# Design review: a minibinder for a gliding motility-associated protein

The target was Gliding motility-associated C-terminal domain-containing protein, from Flavobacteriaceae.

Target sequence: MMDYPKYFTPNNDGYNDTWNIWSLKNQPESKIYIFDRFGKLIKQLSPAGEGWDGTFNGKPLPSTDYWFKAEYLDPKTGLNKEVNGHFSLKR

Starting binder sequence: MSAEDEFFFAAIGILQARGATEESYEEIRRIARRYFPDSPEEAEEHAQRIYRGWKEKAEEEEEEQG

Every structure and binding outcome described here was computationally predicted, and none was measured.

## The first helix and the N-terminus

The first mutant combined F9I and I12Q in the binder's first helix, and its predicted affinity was compromised relative to the starting design. Binder F9 had rested against target F35, W67, F68, K69 and N84, and binder I12 against target F38 and G39. The mutant could not be placed reliably on the target. Losing an aromatic ring and making a hydrophobic neighbour polar may both have weakened the packing. The starting design remained the running best.

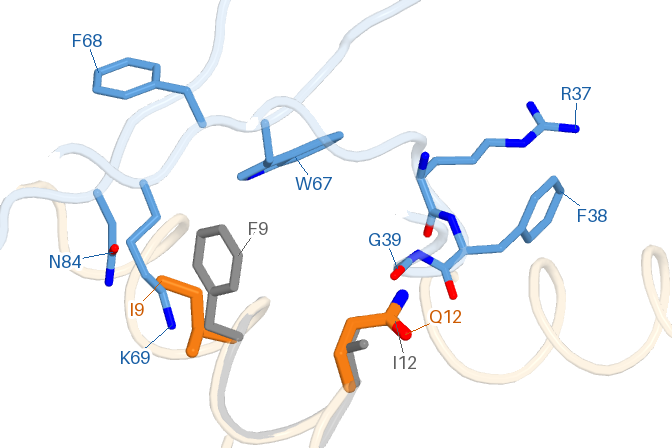
F9I and I12Q on the earlier pose, with old side chains gray, new ones orange and target residues, including F38, W67 and F68, blue. Each close-up shows one of several predicted models, with close polar atoms joined by dashes; the discussion ignores those that don't recur across predictions.

In models of the complex, the M1Q and Q16K mutant bound far more favorably than the running best. Binder Q1 kept methionine's contact with target V83 and hydrogen-bonded to the backbone of target N84, where methionine had only packed. Binder K16 preserved glutamine's hydrogen bond to the target G39 backbone and added packing there. Either end of this stretch may have become better anchored. Both substitutions were carried forward.

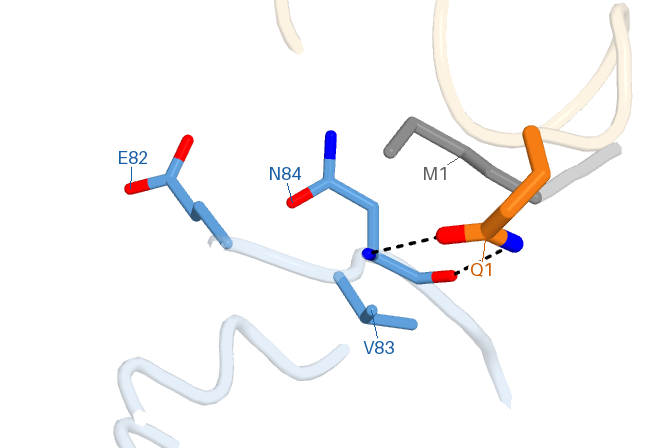
M1Q beside target E82, V83 and N84.

The predicted outcome of D5A, E6N, S39D and H46M was a gain in binding. Binder A5 gave up aspartate's hydrogen bonds to target W67 and H86 but still lay against W67, N84 and G85. Binder N6 formed a hydrogen bond to target N84, where glutamate had made no lasting contact. Binder D39, in a loop, stayed off the target, M46 in the third helix grazed target W67, and binder Q1 lost its packing on target V83. A snug methyl group and the new hydrogen bond may have outweighed the losses, though no substitution was isolated. All four were kept.

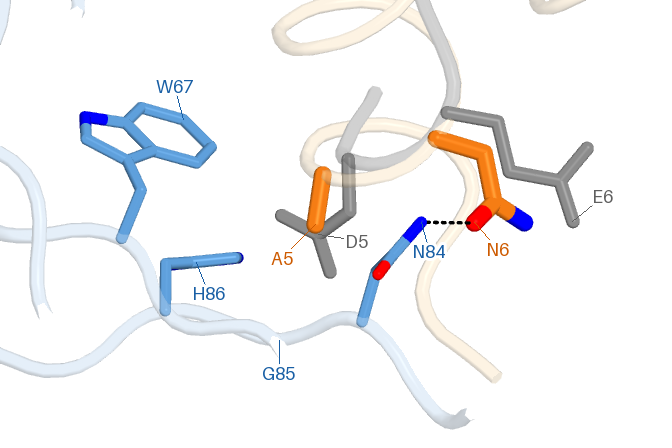
D5A and E6N beside target W67, N84, G85 and H86.

## Positions outside the contact surface

With I14V and A58L swapped in, the design ended up a far weaker predicted binder. Neither position, in the first and third helices respectively, held a target contact before or after, and binder Q1 even regained its packing on target V83. The contacts did not explain the loss, and both substitutions were dropped.

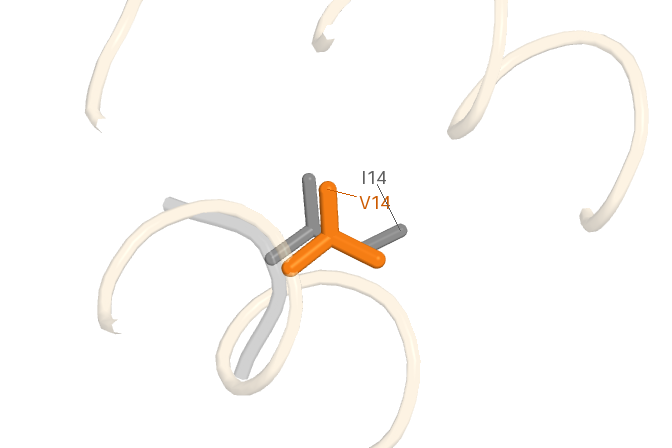
I14V, with no target residue near enough to draw.

Predicted affinity for E64K improved. This position near the end of the third helix had no stable target contact as glutamate or as lysine. The charge reversal might have altered helix stability or longer-range electrostatics, but the interface offered no direct explanation. K64 joined the running best.

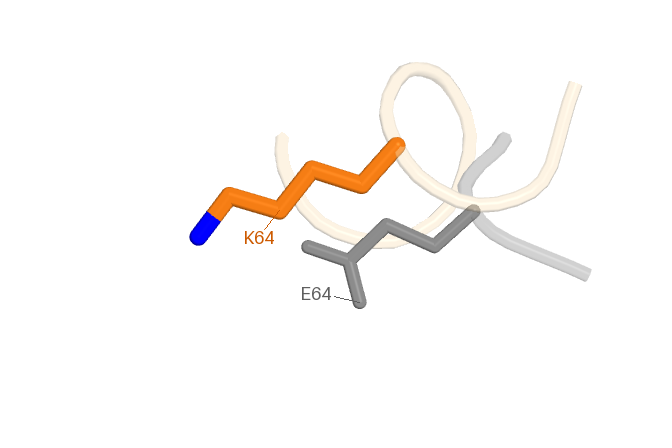
E64K, with no target residue in range.

In the modelled complex, the F36L and G66Q mutant bound more favorably than the running best. Both binder positions lay in loops, the latter at the C-terminus, and neither engaged the target before or after. The cause was again not visible in the contacts. Both substitutions were retained.

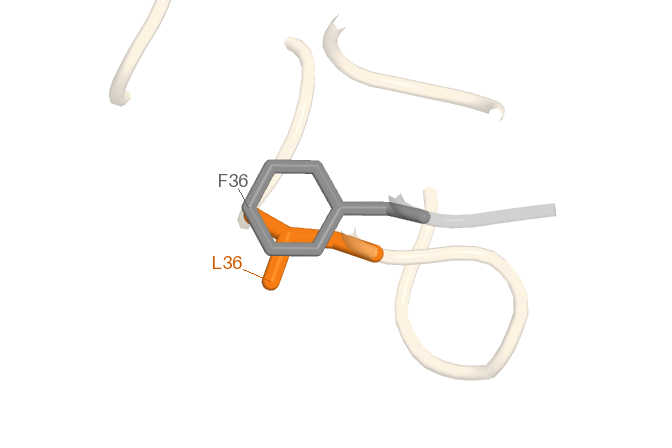
F36L, with no target residue close enough to show.

## The aromatic contact surface and its flanks

The computed outcome of N6L and F9D was a large loss of binding, and no dependable pose emerged. Leucine could not reproduce the side-chain hydrogen bond from binder N6 to target N84. Aspartate put a charge where binder F9 had met target F35, W67 and F68, probably a costly place to shed water. Neither substitution was kept.

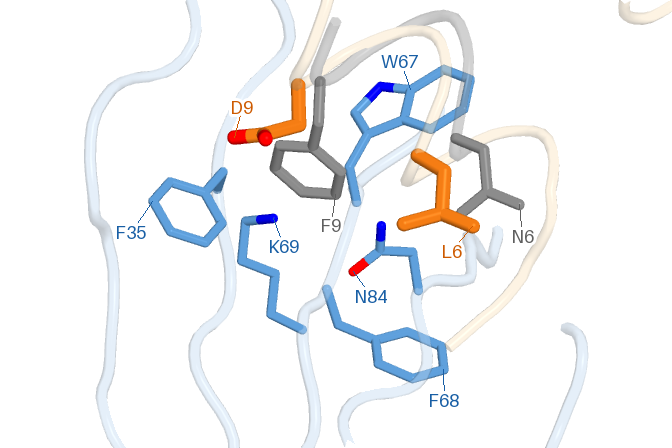
F9D and N6L on the earlier pose, near target F35, W67, F68 and N84.

Swapping in S2T, E4Y, F9E and W54Y gave a far weaker predicted binder, which was discarded. Binder S2 had shared a backbone hydrogen bond with target N84, binder E4 had brushed target W67 and H86, and binder W54 had brushed target F38. The mutant's placement was uncertain. A carboxylate replacing the well-packed binder F9 was a plausible cause, but the other changes could have contributed.

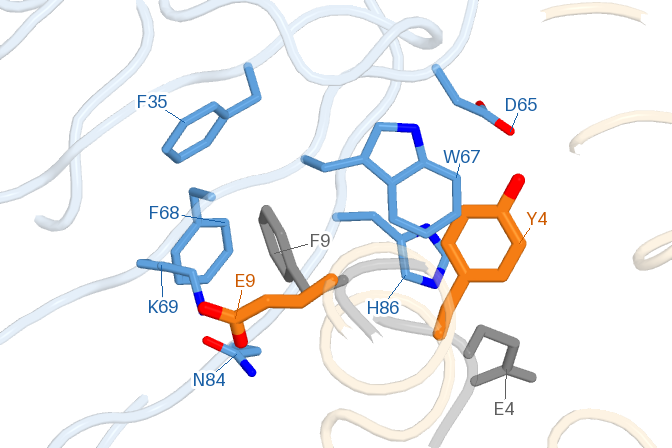
E4Y and F9E on the earlier pose, near target F35, W67, F68 and H86.

Predicted affinity for S2L, A5F, F8M and W54M was severely compromised. Binder A5 had fitted against target W67, N84 and G85, where phenylalanine may have been too bulky. The ring of binder F8 had lain against target R37 and W67, partners suited to a flat aromatic face that methionine lacks. With binder S2 and W54 also changed and no reliable pose, the effects could not be separated. The running best stood.

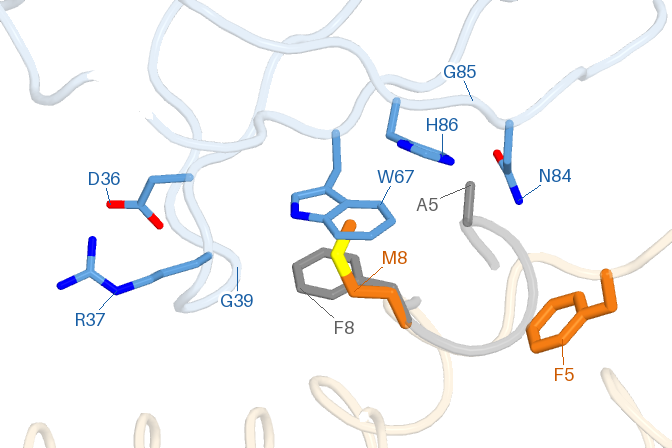
A5F and F8M on the earlier pose, near target R37, W67, N84 and G85.

Modelled with the target, the S2T and A5S mutant bound far less favorably than the running best and was set aside. The binder shifted: T2 lost the backbone bond to target N84 and only skimmed target E82, while S5 kept just a glancing contact with target N84. Binder Q1 lost its hold, and binder F9 left target W67. New contacts from binder F7, F8 and E42 to target W67, G39 and H86, respectively, apparently did not compensate. Even modest changes here seemed able to unseat the N-terminus.

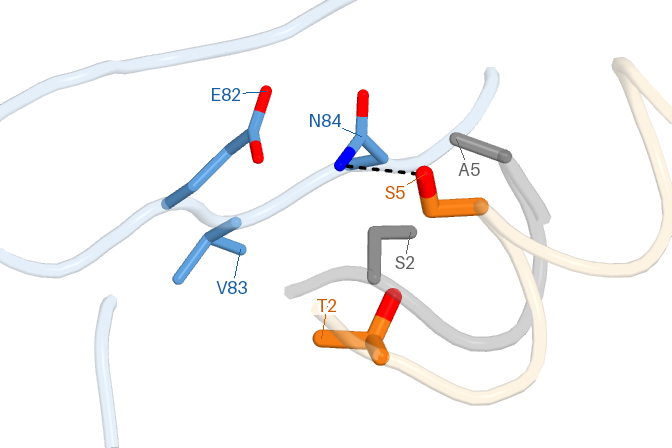
A5S and S2T near target E82, V83 and N84, with the old binder laid onto the new pose.

The predicted result of I12Y and K57T was a large loss of binding. Binder I12 and K57, from the first and third helices, had both pressed on target F38, with I12 also reaching target G39. The mutant had no trustworthy placement. Tyrosine may have crowded this target loop, and threonine may have lacked the reach of lysine's long aliphatic chain. Both were rejected.

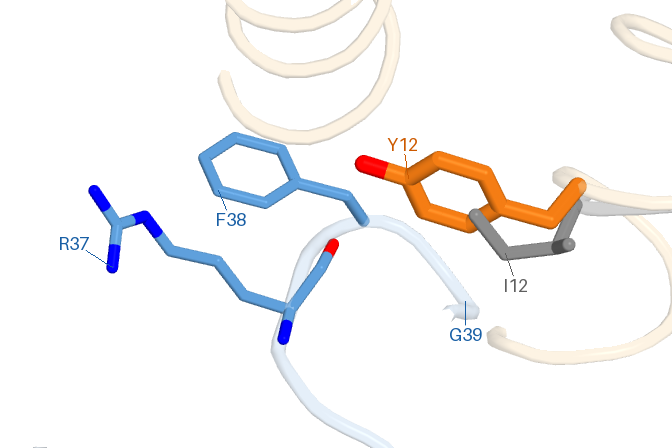
I12Y on the earlier pose, beside target R37, F38 and G39.

## The helix face against the target's strands

With A5G and F9Y in place, the design became a far weaker predicted binder and was not pursued. It adopted a different pose, in which binder G5 made only faint contact with target K69, E82, V83 and N84. Binder Y9 retained target F35 and K69 but lost W67, F68 and N84. Glycine removed a packing methyl and may have loosened the helix, while tyrosine's hydroxyl may have fitted poorly.

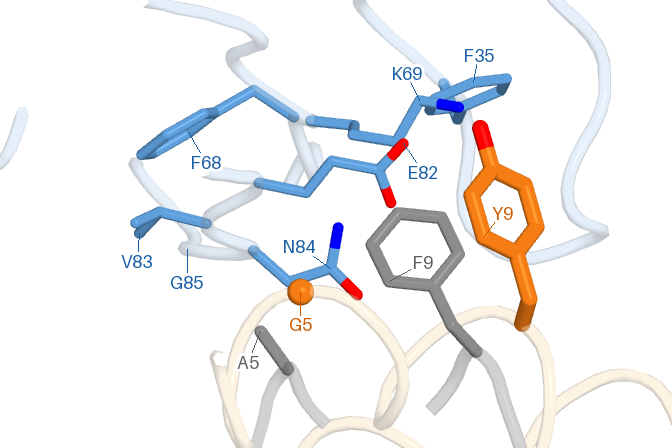
F9Y and A5G among target residues including F35, K69 and N84.

Computed affinity for A5I alone was sharply compromised. Binder I5 packed against target N84 and made a backbone hydrogen bond to it, but lacked alanine's contacts with target W67 and G85. The pose moved, breaking the bonds from binder Q1 and S2 to target N84, while binder E4, F8 and R49 picked up target G85, G39 and D65, respectively. The bulky, β-branched side chain probably could not sit where alanine, and earlier aspartate, had fitted. Alanine stayed.

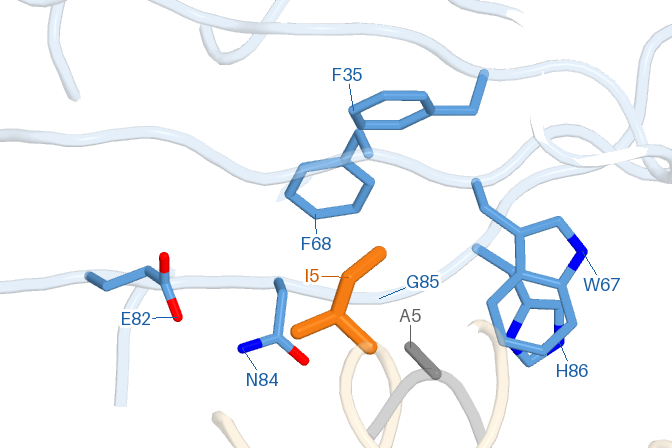
A5I with target residues including W67, N84, G85 and H86.

In the predicted complex, the A5P and K16Q mutant bound far less favorably than the running best. Neither new residue held a target contact, and binder Q1 and S2 let go of target N84. In the shifted pose, binder F7 met target W67 and binder F8 met target F35 and G39. Since Q16 had bonded to target G39 in the starting design, helix distortion by proline was the likelier reason for the shift, though it was not tested alone. Neither change was adopted.

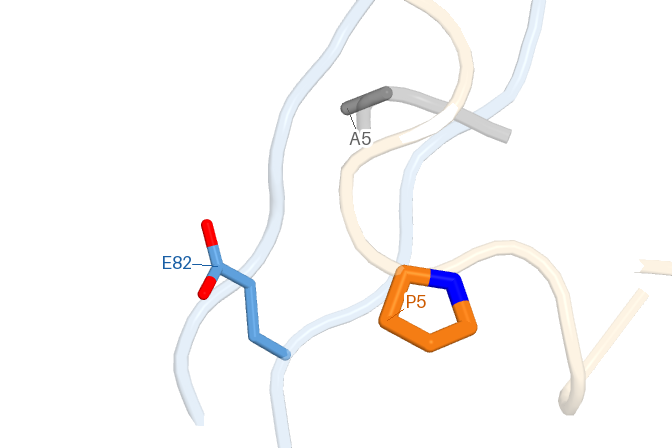
A5P near target E82, with the old binder laid onto the new pose.

The predicted outcome of F9I on its own was a large loss of binding. The contacts of binder F9 with target F35, W67, F68, K69 and N84 gave way to an uncertain pose. Because isoleucine is also hydrophobic, this result suggested that the site needed the shape and reach of a phenyl ring as well. F9 was retained.

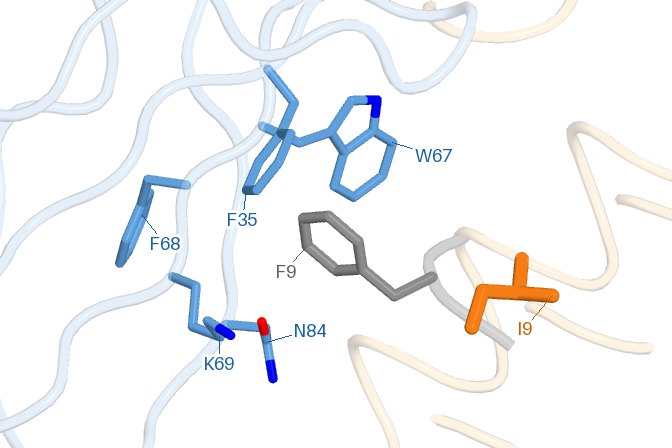
F9I with target F35, W67, F68, K69 and N84.

## The target's R37–F38 loop and neighbouring strands

Swapping in F8I and K57R left a far weaker predicted binder, with no convincing placement. Isoleucine removed the binder ring that had met target R37 and W67. Arginine kept the positive charge of binder K57 but brought a broader end group toward target F38. The lost ring seemed the more drastic change, although either could have mattered. Both were dropped.

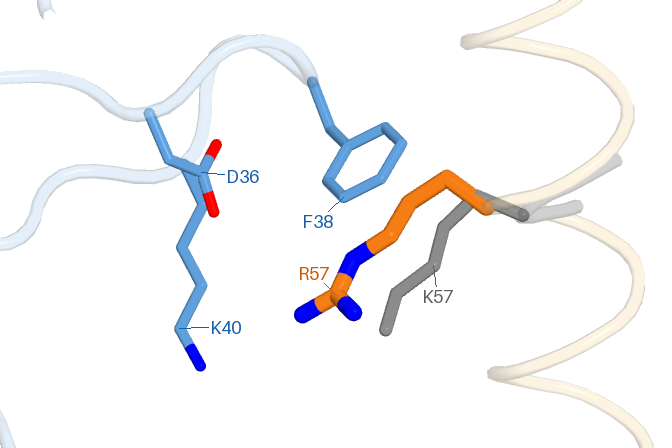
K57R on the earlier pose, near target D36, F38 and K40.

Expected affinity for S2Y, F8M, F9M and M46N was heavily compromised, and the binding mode was unresolved. Both binder rings that had contacted target W67 became flexible methionines, which probably could not supply the same flat surfaces. The backbone bond from binder S2 to target N84 and the light touch of binder M46 on target W67 may also have suffered. The running best was unchanged.

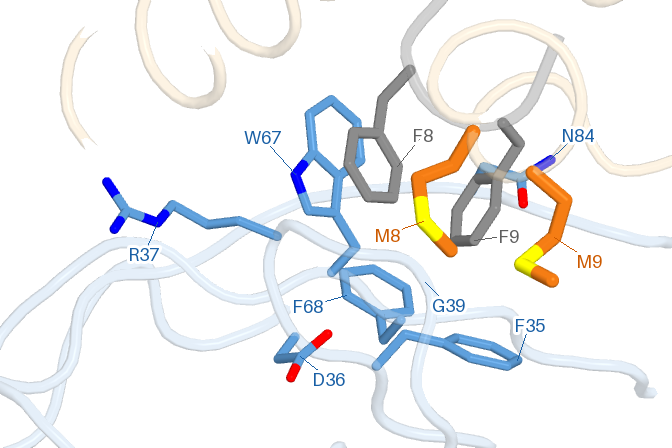
F8M and F9M with target residues including F35, R37, W67 and F68.

In modelling, the S2D, A5L, F8L and K57Y mutant bound far less favorably than the running best and was not kept. It could not be positioned with confidence. The substitutions affected the backbone partner of target N84, the close fit beside target G85, the ring against target R37 and W67, and the chain against target F38. Crowding at binder position 5 and lost aromatic packing at position 8 were plausible but unseparated causes.

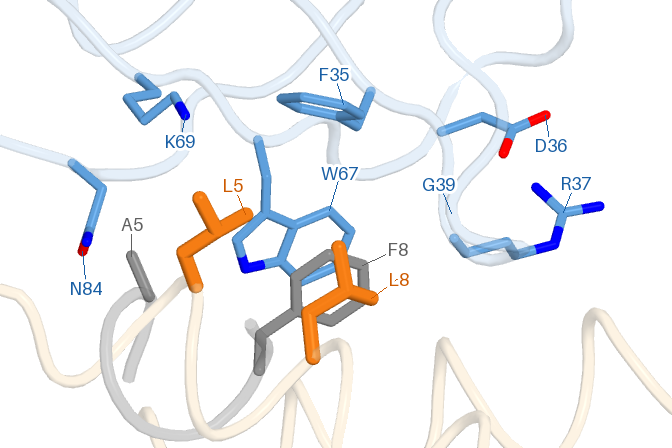
A5L and F8L with target residues including R37, W67 and N84.

## The whole interface

The best design overall was the one completed by F36L and G66Q, which also carried M1Q, D5A, E6N, Q16K, S39D, H46M and E64K. It was predicted to bind far better than the starting design, with a confidently modelled interface.

Final binder sequence: QSAEANFFFAAIGILKARGATEESYEEIRRIARRYLPDDPEEAEEMAQRIYRGWKEKAEEEEEKQQ

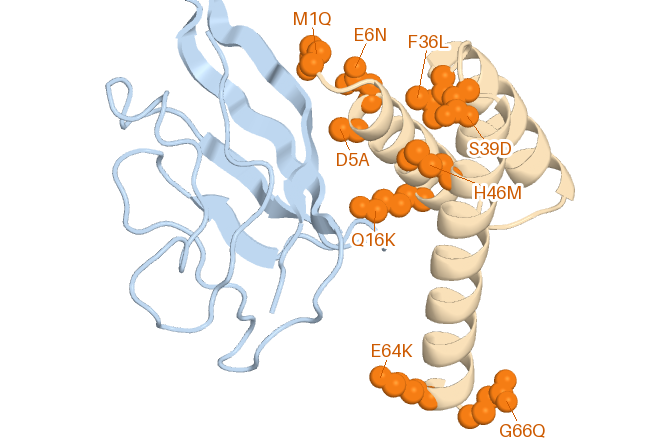
The final complex, with the target pale blue, the binder pale orange and side chains that differ from the start as orange spheres.

The predictions favored a helix presenting two phenylalanines: binder F8 against target R37 and W67, and binder F9 against target F35, W67, F68, K69 and N84. Every mutant replacing either fared worse, though only F9 was changed alone. Beside them, alanine was preferred at binder position 5, close against target W67, N84 and G85.

At one end, the favored design offered target N84 hydrogen bonds from binder Q1, N6 and the backbone of S2. At the other, hydrophobic I12 and the long chain of K57 on the binder covered target F38, while binder K16 bonded to the target G39 backbone. These preferences came from combined substitutions and were less certain individually. Positions away from the target also moved predicted binding in both directions.

The predictions argued against aliphatic or acidic replacements for binder F9, against losing the ring at position 8, and against bulky or helix-breaking residues at position 5. Even conservative changes, such as F9Y or A5S, appeared only in disfavored mutants, as did shifts that pulled the binder's N-terminus away from target N84.